# Side-chain changes in a nanobody directed at a Bacillaceae JAMM protein

A surface that mixes charged groups with aromatic and aliphatic side chains poses a chemical problem: a binder must cover the nonpolar parts without stripping water from charges it cannot pair. The site examined here, on the Bacillaceae protein annotated as proteasome lid subunit RPN8/RPN11 with a Jab1/MPN metalloenzyme (JAMM) motif, was of this kind. All structures and outcomes were computed rather than measured, and real binding may differ.

Target sequence: MDNHLKTIYLPAYIEKKMIQHTRECLPYETCGLLSGTTNHITSIWELESEIKHRYRYFVSKEKVDKTMEAVESKREQVLAIYHSHPTAQPVPSKEDILHHPEPQICMLIVSLQAEPVVWQGYTIADGQYYHRPIVIV

Starting nanobody (VHH): QVKLEESGGGLVQAGRSLRLSCAASEHISGDSVIGWFRQAPGKERESVAVIFLDDGEISYADSVKGRFTISRDNAKKTLYLQMNSLKPEDTAVYYCAAFDGGIFYKDSWGQGTQVTVSS

Predicted structure:
């Protein structure tokens, strides 16, 4: 489990795209994928939720599969999944923890409840969440 | 994977009603979402009405609130959409769908049923 606490490097231009995407989807939750190699993020993949909801999101398998094919074609791996909290703190909900796929994938939550926008990275393991270091590069 | 089959679509005059049915091959429960979605020509698919099975919350698109009602019959494994006061803008292919959890879980979609509302 120690590998799931390693620092992730996030390029500033990708951070900006992520925040912009979550703002554009207000007042609803949205999500996306961050991919790269080892622990360096190099690509962002904005996703569209099948529902318009303030605290829930779902993405169709078709959209995820197409995105995963694109990630694989770049020889990258998903390093983080981000989603937004339009009116809540950037802290995982019970549903966020339950539905997170794997401990090595970072959960990144963008909170839009106030300005400036804040976000936080987490490792999800054994039904619990832990802060995960993310460095802007 | 659950199989979903829609029925009840057709051509109808504005102001009239239709009832769509979605038969499921097995019972859907847990923290799944089940509902109706539609896609009009040249537009992206949108949610119409969904039920969140974990707490029973029902959510409608603003454009159909007060006119459409989603319901289910668990004994028959069937989801319904009652569509009243239909408008030409409701013309679309309507899909029944079920989602299991977040991004990397399974979903199931029906083949779709055409609803055409004439003015």
């Amino acid at each position: 489990m120690d590998n799931h606490l390693k620092t992730i490097y996030l390029p500033a231009y990708i951070e900006k795209k992520m925040i912009q995407h979550t703002r554009e989807c207000l007042p609803y939750e949205t999500c996306g994928l961050l991919s790269g190699t080892t622990n360096h993020i190099t690509s962002i993949w904005e996703l569209e939720s099948e529902i318009k909801h303030r605290y829930r999101y779902f993405v169709s398998k078709e959209k995820v599969d197409k995105t995963m094919e694109a990630v694989e074609s770049k020889r990258e791996q998903v390093l983080a999944i981000y989603h937004s909290h339009p009116t809540a703190q950037p802290v995982p909900s019970k549903e966020d923890i339950l539905h997170h796929p794997e401990p090595q994938i970072c959960m990144l939550i963008v909170s839009l409840q106030a300005e400036p926008v804040v976000w936080q990275g987490y490792t999800i393991a054994d039904g619990q969440y832990y802060h995960r270091p993310i460095v802007i590069v | 994977q659950v199989k979903l089959e829609e029925s009840g679509g057709g051509l109808v005059q504005a102001g009239r009603s239709l009832r769509l049915s979605c038969a499921a091959s097995e019972h859907i429960s847990g923290d799944s979402v089940i509902g109706w979605f539609r896609q009009a020509p040249g537009k992206e698919r949108e949610s119409v009405a969904v039920i969140f099975l974990d707490d029973g919350e029902i959510s409608y698109a603003d454009s159909v609130k007060g006119r459409f009602t989603i319901s289910r019959d668990n004994a028959k494994k069937t989801l319904y959409l009652q569509m009243n006061s239909l408008k030409p803008e409701d013309t679309a292919v309507y899909y029944c769908a079920a989602f299991d959890g977040g991004i990397f879980y399974k979903d199931s979609w029906g083949q779709g049923t055409q609803v055409t509302v004439s003015s």

Numbering is sequential along each chain, not by an antibody scheme, and residues belong to the binder unless assigned to the target. Each step modified the best design so far, and only predicted improvements were carried forward.

## Step 1: E57Q and F99I

In CDR2, E57 formed a salt bridge with target R56 and hydrogen bonds to target H53 and Y55. In CDR3, F99 lay against target E50 and F58. Against the starting design, E57Q with F99I was predicted to lose on binding. Q57 held no steady contact, I99 kept only target F58, and the bridge from D55 to target R56 also disappeared. Lost charge pairing and the missing ring may both have contributed.

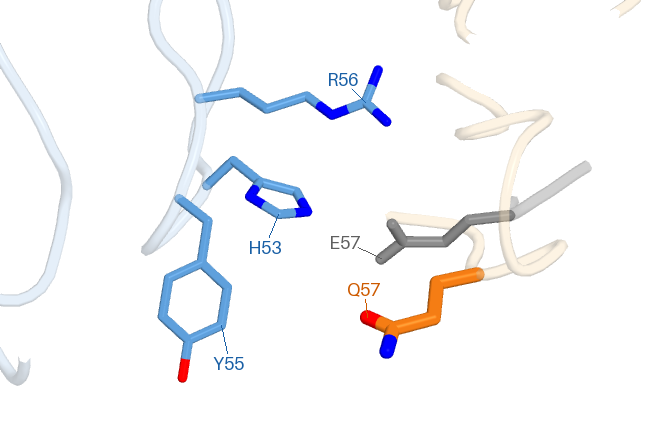
E57Q beside target H53, Y55 and R56, with the old side chain gray, the new one orange and target residues blue. Only one of the repeated predictions is pictured each time, with dashes for its possible hydrogen bonds; the text goes by what most predictions agree on, which may be fewer bonds.

## Step 2: D31F and D107Q

D31 in CDR1 touched target L98, while D107 in CDR3 met target S60 and K61 and hydrogen-bonded to the latter's backbone. The pair was predicted to make the binder stick far less tightly. F31 found no stable partner, whereas Q107 kept the old contacts and added a hydrogen bond to the target V59 backbone. Losing the CDR1 contact, or an acid near the target lysine, may have outweighed that addition.

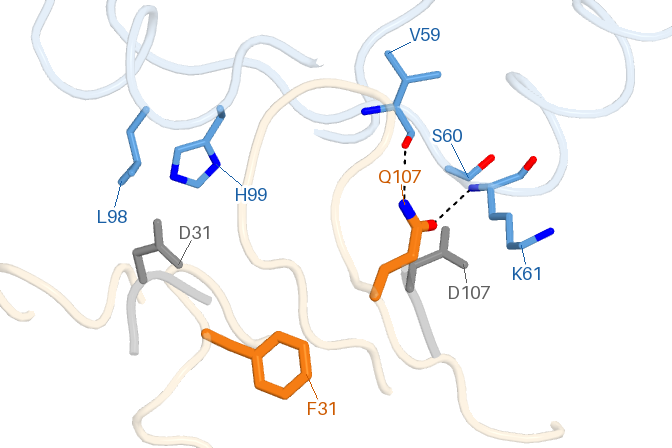
D107Q and D31F with target V59, S60, K61, L98 and H99.

## Step 3: G102D and F104L

Within CDR3, G102 grazed target F58 and V59, and F104 sat among target L33, V64, M68, I81 and P101. Together, the changes impaired modelled binding. Both new residues only brushed the target, and other contacts lapsed, including the bridge from E57 to target R56. Replacing the flexible glycine may have displaced the loop, although neither change was tested alone.

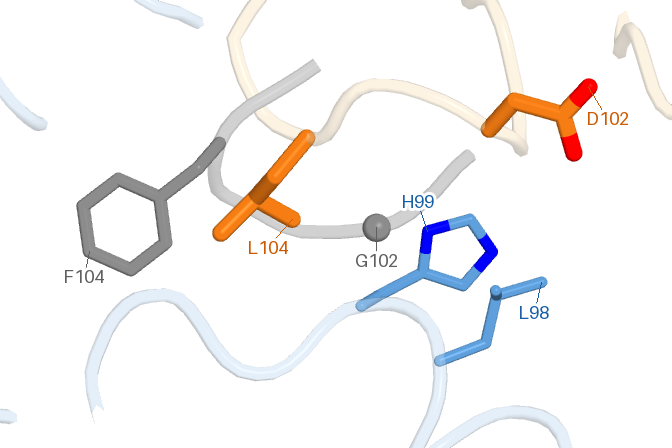
F104L and G102D near target L98 and H99, with the old binder overlaid on the new pose.

## Step 4: F99Q

This change alone replaced the CDR3 ring resting on target E50 and F58. The variant was predicted to bind more weakly than the best design so far. Q99 retained target F58 and hydrogen-bonded to the target V59 backbone, but lost target E50. A flexible amide apparently substituted poorly for an aromatic face beside the target phenylalanine.

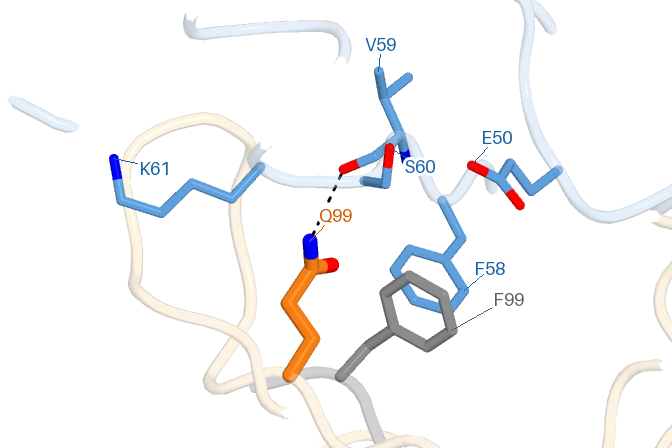
F99Q with target E50, F58, V59, S60 and K61.

## Step 5: G102R and D107Y

Large side chains replaced G102, which skimmed target F58 and V59, and D107, which engaged target S60 and K61. The binder was expected to hold on far less tightly. Its placement was too uncertain to assign contacts, so crowding of CDR3 remained only a possible explanation.

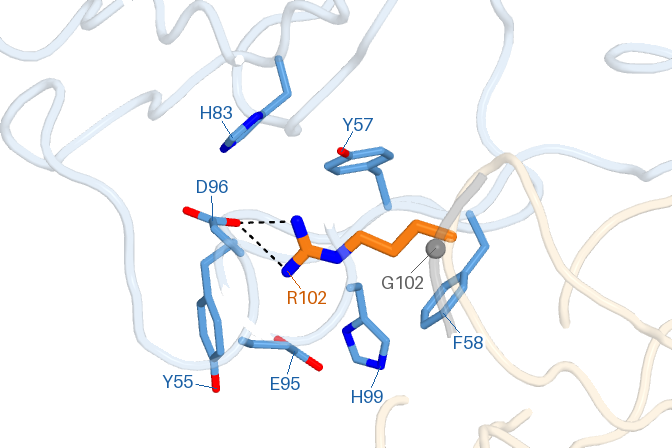
G102R with target Y55, Y57, F58, H83, E95, D96 and H99.

## Step 6: D55F, E57R and F99I

D55 and E57 both paired with target R56, and F99 contacted target E50 and F58. Swapping all three severely impaired predicted binding, and no reliable binding geometry emerged. Removing both acids and introducing a positive charge near the target arginine plausibly turned attraction into repulsion.

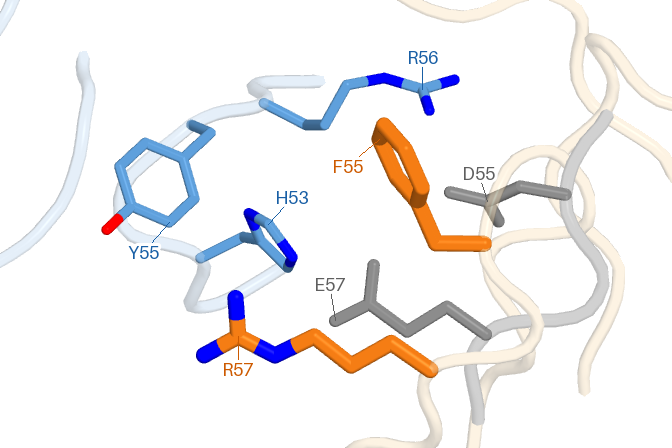
E57R and D55F with target H53, Y55 and R56.

## Step 7: D100H

D100 in CDR3 had no lasting contact with the target. Against the best design so far, still the starting sequence, D100H was predicted to win on binding and was kept. H100 rested against target H99, framework E44 gained a salt bridge with target K63, and R45 hydrogen-bonded to target S60. I103 exchanged target Y57 for target I81. The gain probably came from trading an unpaired charge for a ring able to meet the target histidine.

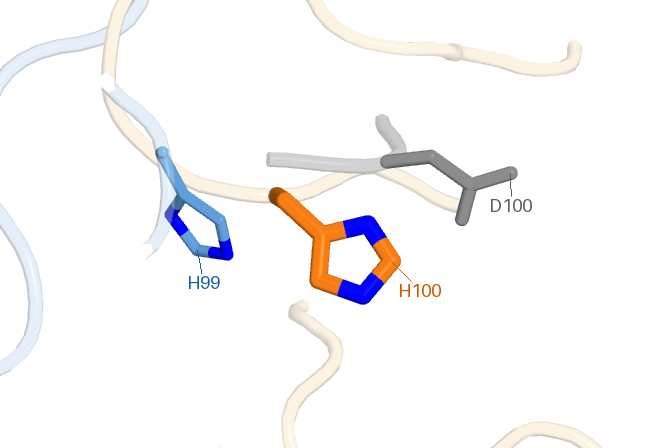
D100H beside target H99.

## Step 8: G101L and F104S

G101 in CDR3 lightly touched target Y57 and H99, while F104 occupied the nonpolar patch around target L33, V64 and I81. The pair was predicted to make the binder stick more tightly, and both changes were retained. L101 leaned on target R56. S104 lay against target F58 and S60, with a main-chain hydrogen bond to the target V59 backbone. The loop appeared to have resettled, with backbone pairing and the new leucine compensating for the lost ring, but neither change could be credited separately.

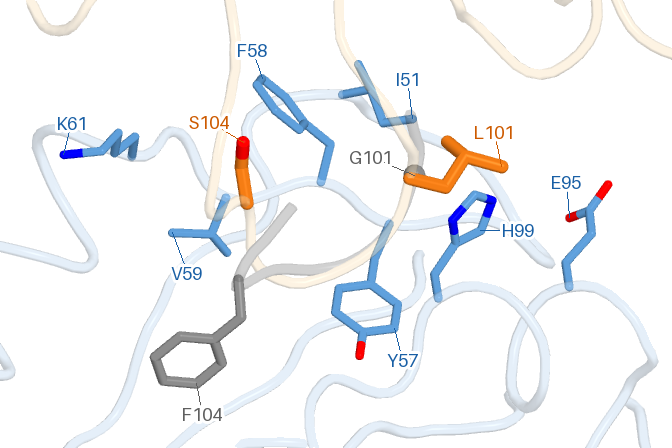
F104S and G101L with target I51, Y57, F58, V59, K61, E95 and H99.

## Step 9: I34V

I34 in CDR1 made no consistent target contact. Shortening it to valine left computed binding essentially unaltered, and I34 stayed. V34 was equally uninvolved, which probably explained the indifference.

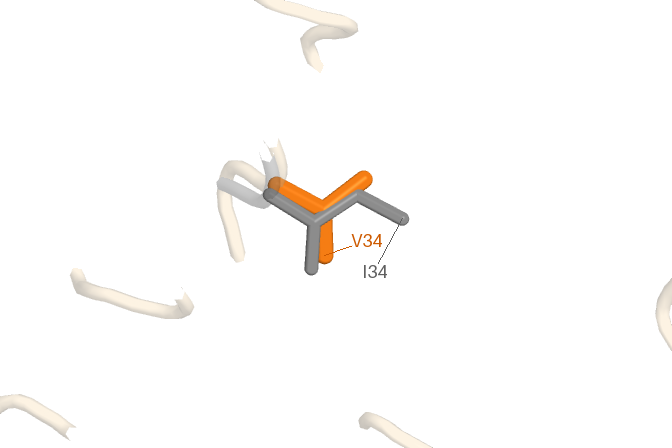
I34V, with no target residue near enough to draw.

## Step 10: F99Y, I103L and Y105F

In CDR3, F99 now contacted target F58, I103 nestled among target Y57, V59, V64 and I81, and Y105 grazed target K61. The triple change roughly tied with the best design so far on predicted binding and was not kept. Y99 and L103 preserved their partners, as might be expected of conservative replacements. F105 reached target V64 and P101 without evident net benefit.

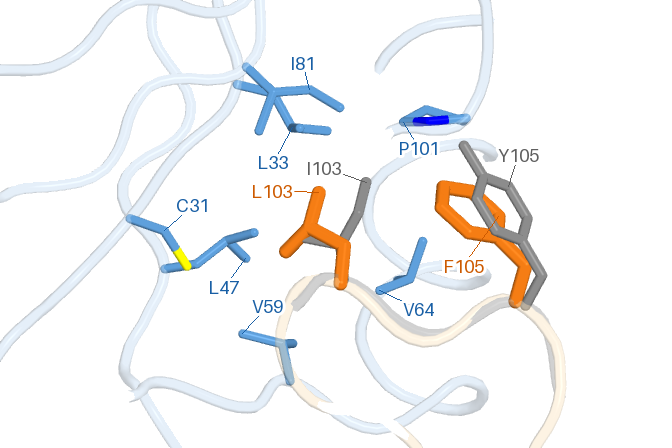
I103L and Y105F with target C31, L33, L47, V59, V64, I81 and P101.

## Step 11: D54E, L101K and Y105D

D54 in CDR2 bridged to target R56 but lay near the like charge of target E95. L101 also touched that arginine, and Y105 brushed target K61. The changes were expected to loosen the binder's hold. E54 lost the bridge while remaining near the target acid, and D105 made little contact. K101 paired with target E95 but sat beside target R56. The neighbouring opposite charges on the target probably made it hard to attract one without repelling the other.

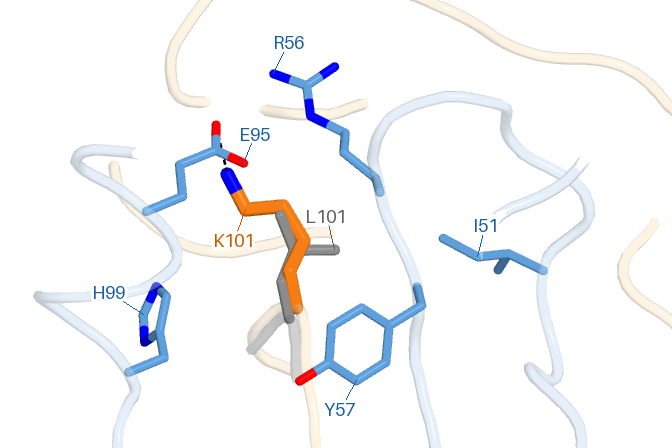
L101K with target I51, R56, Y57, E95 and H99.

## Step 12: S59R

S59 in CDR2 scarcely reached target K52 and H53. Introducing arginine did not appreciably alter predicted binding, so serine stayed. R59 lay against target H53, a contact that perhaps only repaid the cost of ordering a long side chain.

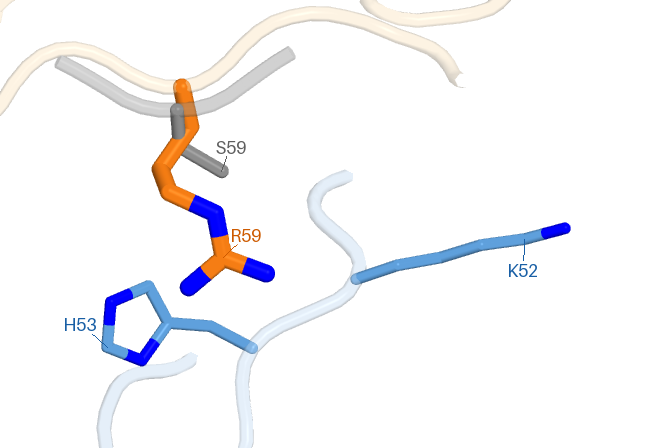
S59R with target K52 and H53.

## Step 13: S32M, D54S and Y105L

S32 in CDR1 had no steady partner, D54 sat near both target R56 and E95, and Y105 skimmed target K61. This combination was predicted to outperform the best design so far on binding and was adopted. S54 gave up the salt bridge and hydrogen-bonded to target E95, and L105 met target P101. M32 made no stable contact, but its neighbour D31 settled against target L98 and H99. Relief of repulsion at position 54 was a plausible cause, as was a shift in CDR1.

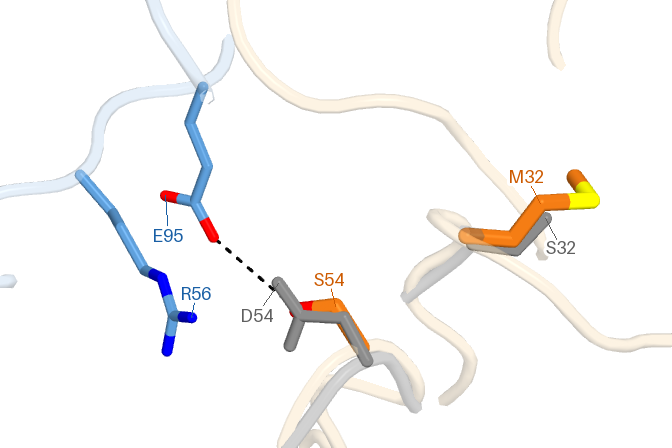
D54S and S32M with target R56 and E95.

## Step 14: G102I and L105G

By this point, the G102 backbone hydrogen-bonded to the backbones of target Y57 and V59, and L105 touched target P101. The pair was predicted to make the binder stick less tightly. I102 kept those bonds and added contacts with target Y57, D96 and H99, while G105 lost the proline. Nearby, L101, I103 and S104 lost contact with target H99, I81 and F58, respectively. Branching at position 102 may have unsettled its neighbours, though the missing leucine could also have mattered.

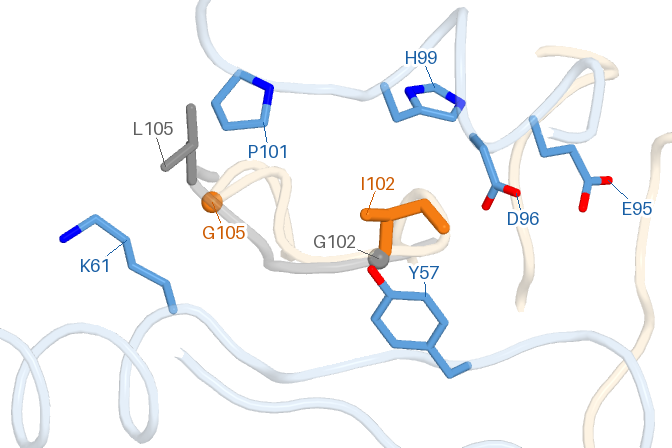
G102I and L105G with target Y57, K61, E95, D96, H99 and P101.

## Step 15: L105Y

This change returned L105, which rested on target P101, to tyrosine. Modelled binding was about the same, and leucine stayed. Y105 only grazed target K61, suggesting that the proline contact mattered little and that the gain in step 13 came from D54S, S32M or both.

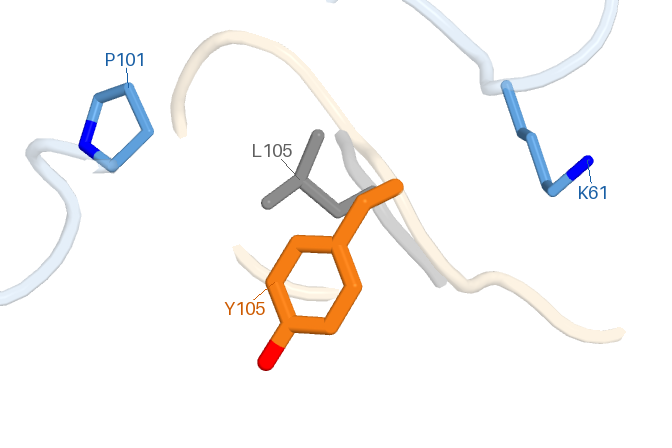
L105Y with target K61 and P101.

## The resulting design and the site's preferences

The best design overall came from step 13 and carried S32M, D54S, D100H, G101L, F104S and Y105L. It was predicted to bind far better than the start, with a confidently modelled interface.

Final sequence: QVKLEESGGGLVQAGRSLRLSCAASEHISGDMVIGWFRQAPGKERESVAVIFLSDGEISYADSVKGRFTISRDNAKKTLYLQMNSLKPEDTAVYYCAAFHLGISLKDSWGQGTQVTVSS

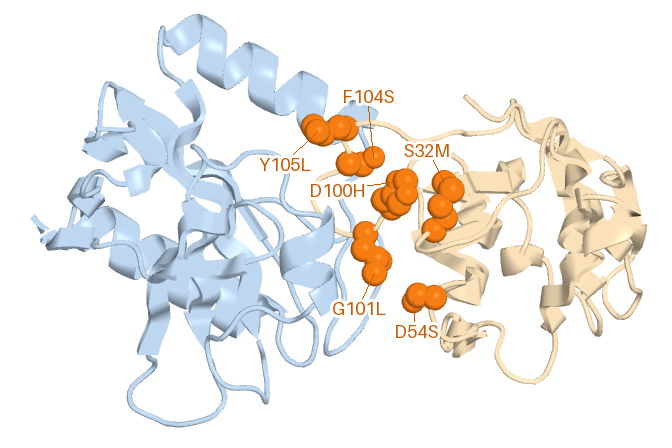
The whole final complex, with the target pale blue, the binder pale orange and side chains that differ from the start as orange spheres.

The predictions favored a CDR3 that paired its backbone with target Y57 and V59 through small residues, G102 and S104. Around these, they favored an aromatic ring at 99 against target F58, histidine at 100 against target H99, leucine at 101, and an aliphatic side chain at 103 near target V64 and I81. In CDR2, the preferred pattern was acids at 55 and 57 facing target R56, with a small, neutral hydrogen-bonding residue at 54 beside target E95. D31, D107 and framework residues including F37, E44, R45 and W109 completed the interface, while positions 34, 59 and 105 tolerated some variation.

The predictions argued against losing the ring at 99. From combined changes only, they also disfavored any tested side chain at 102, removing the acids at 55 and 57, replacing D31 or D107, and placing like charges near target R56 or E95.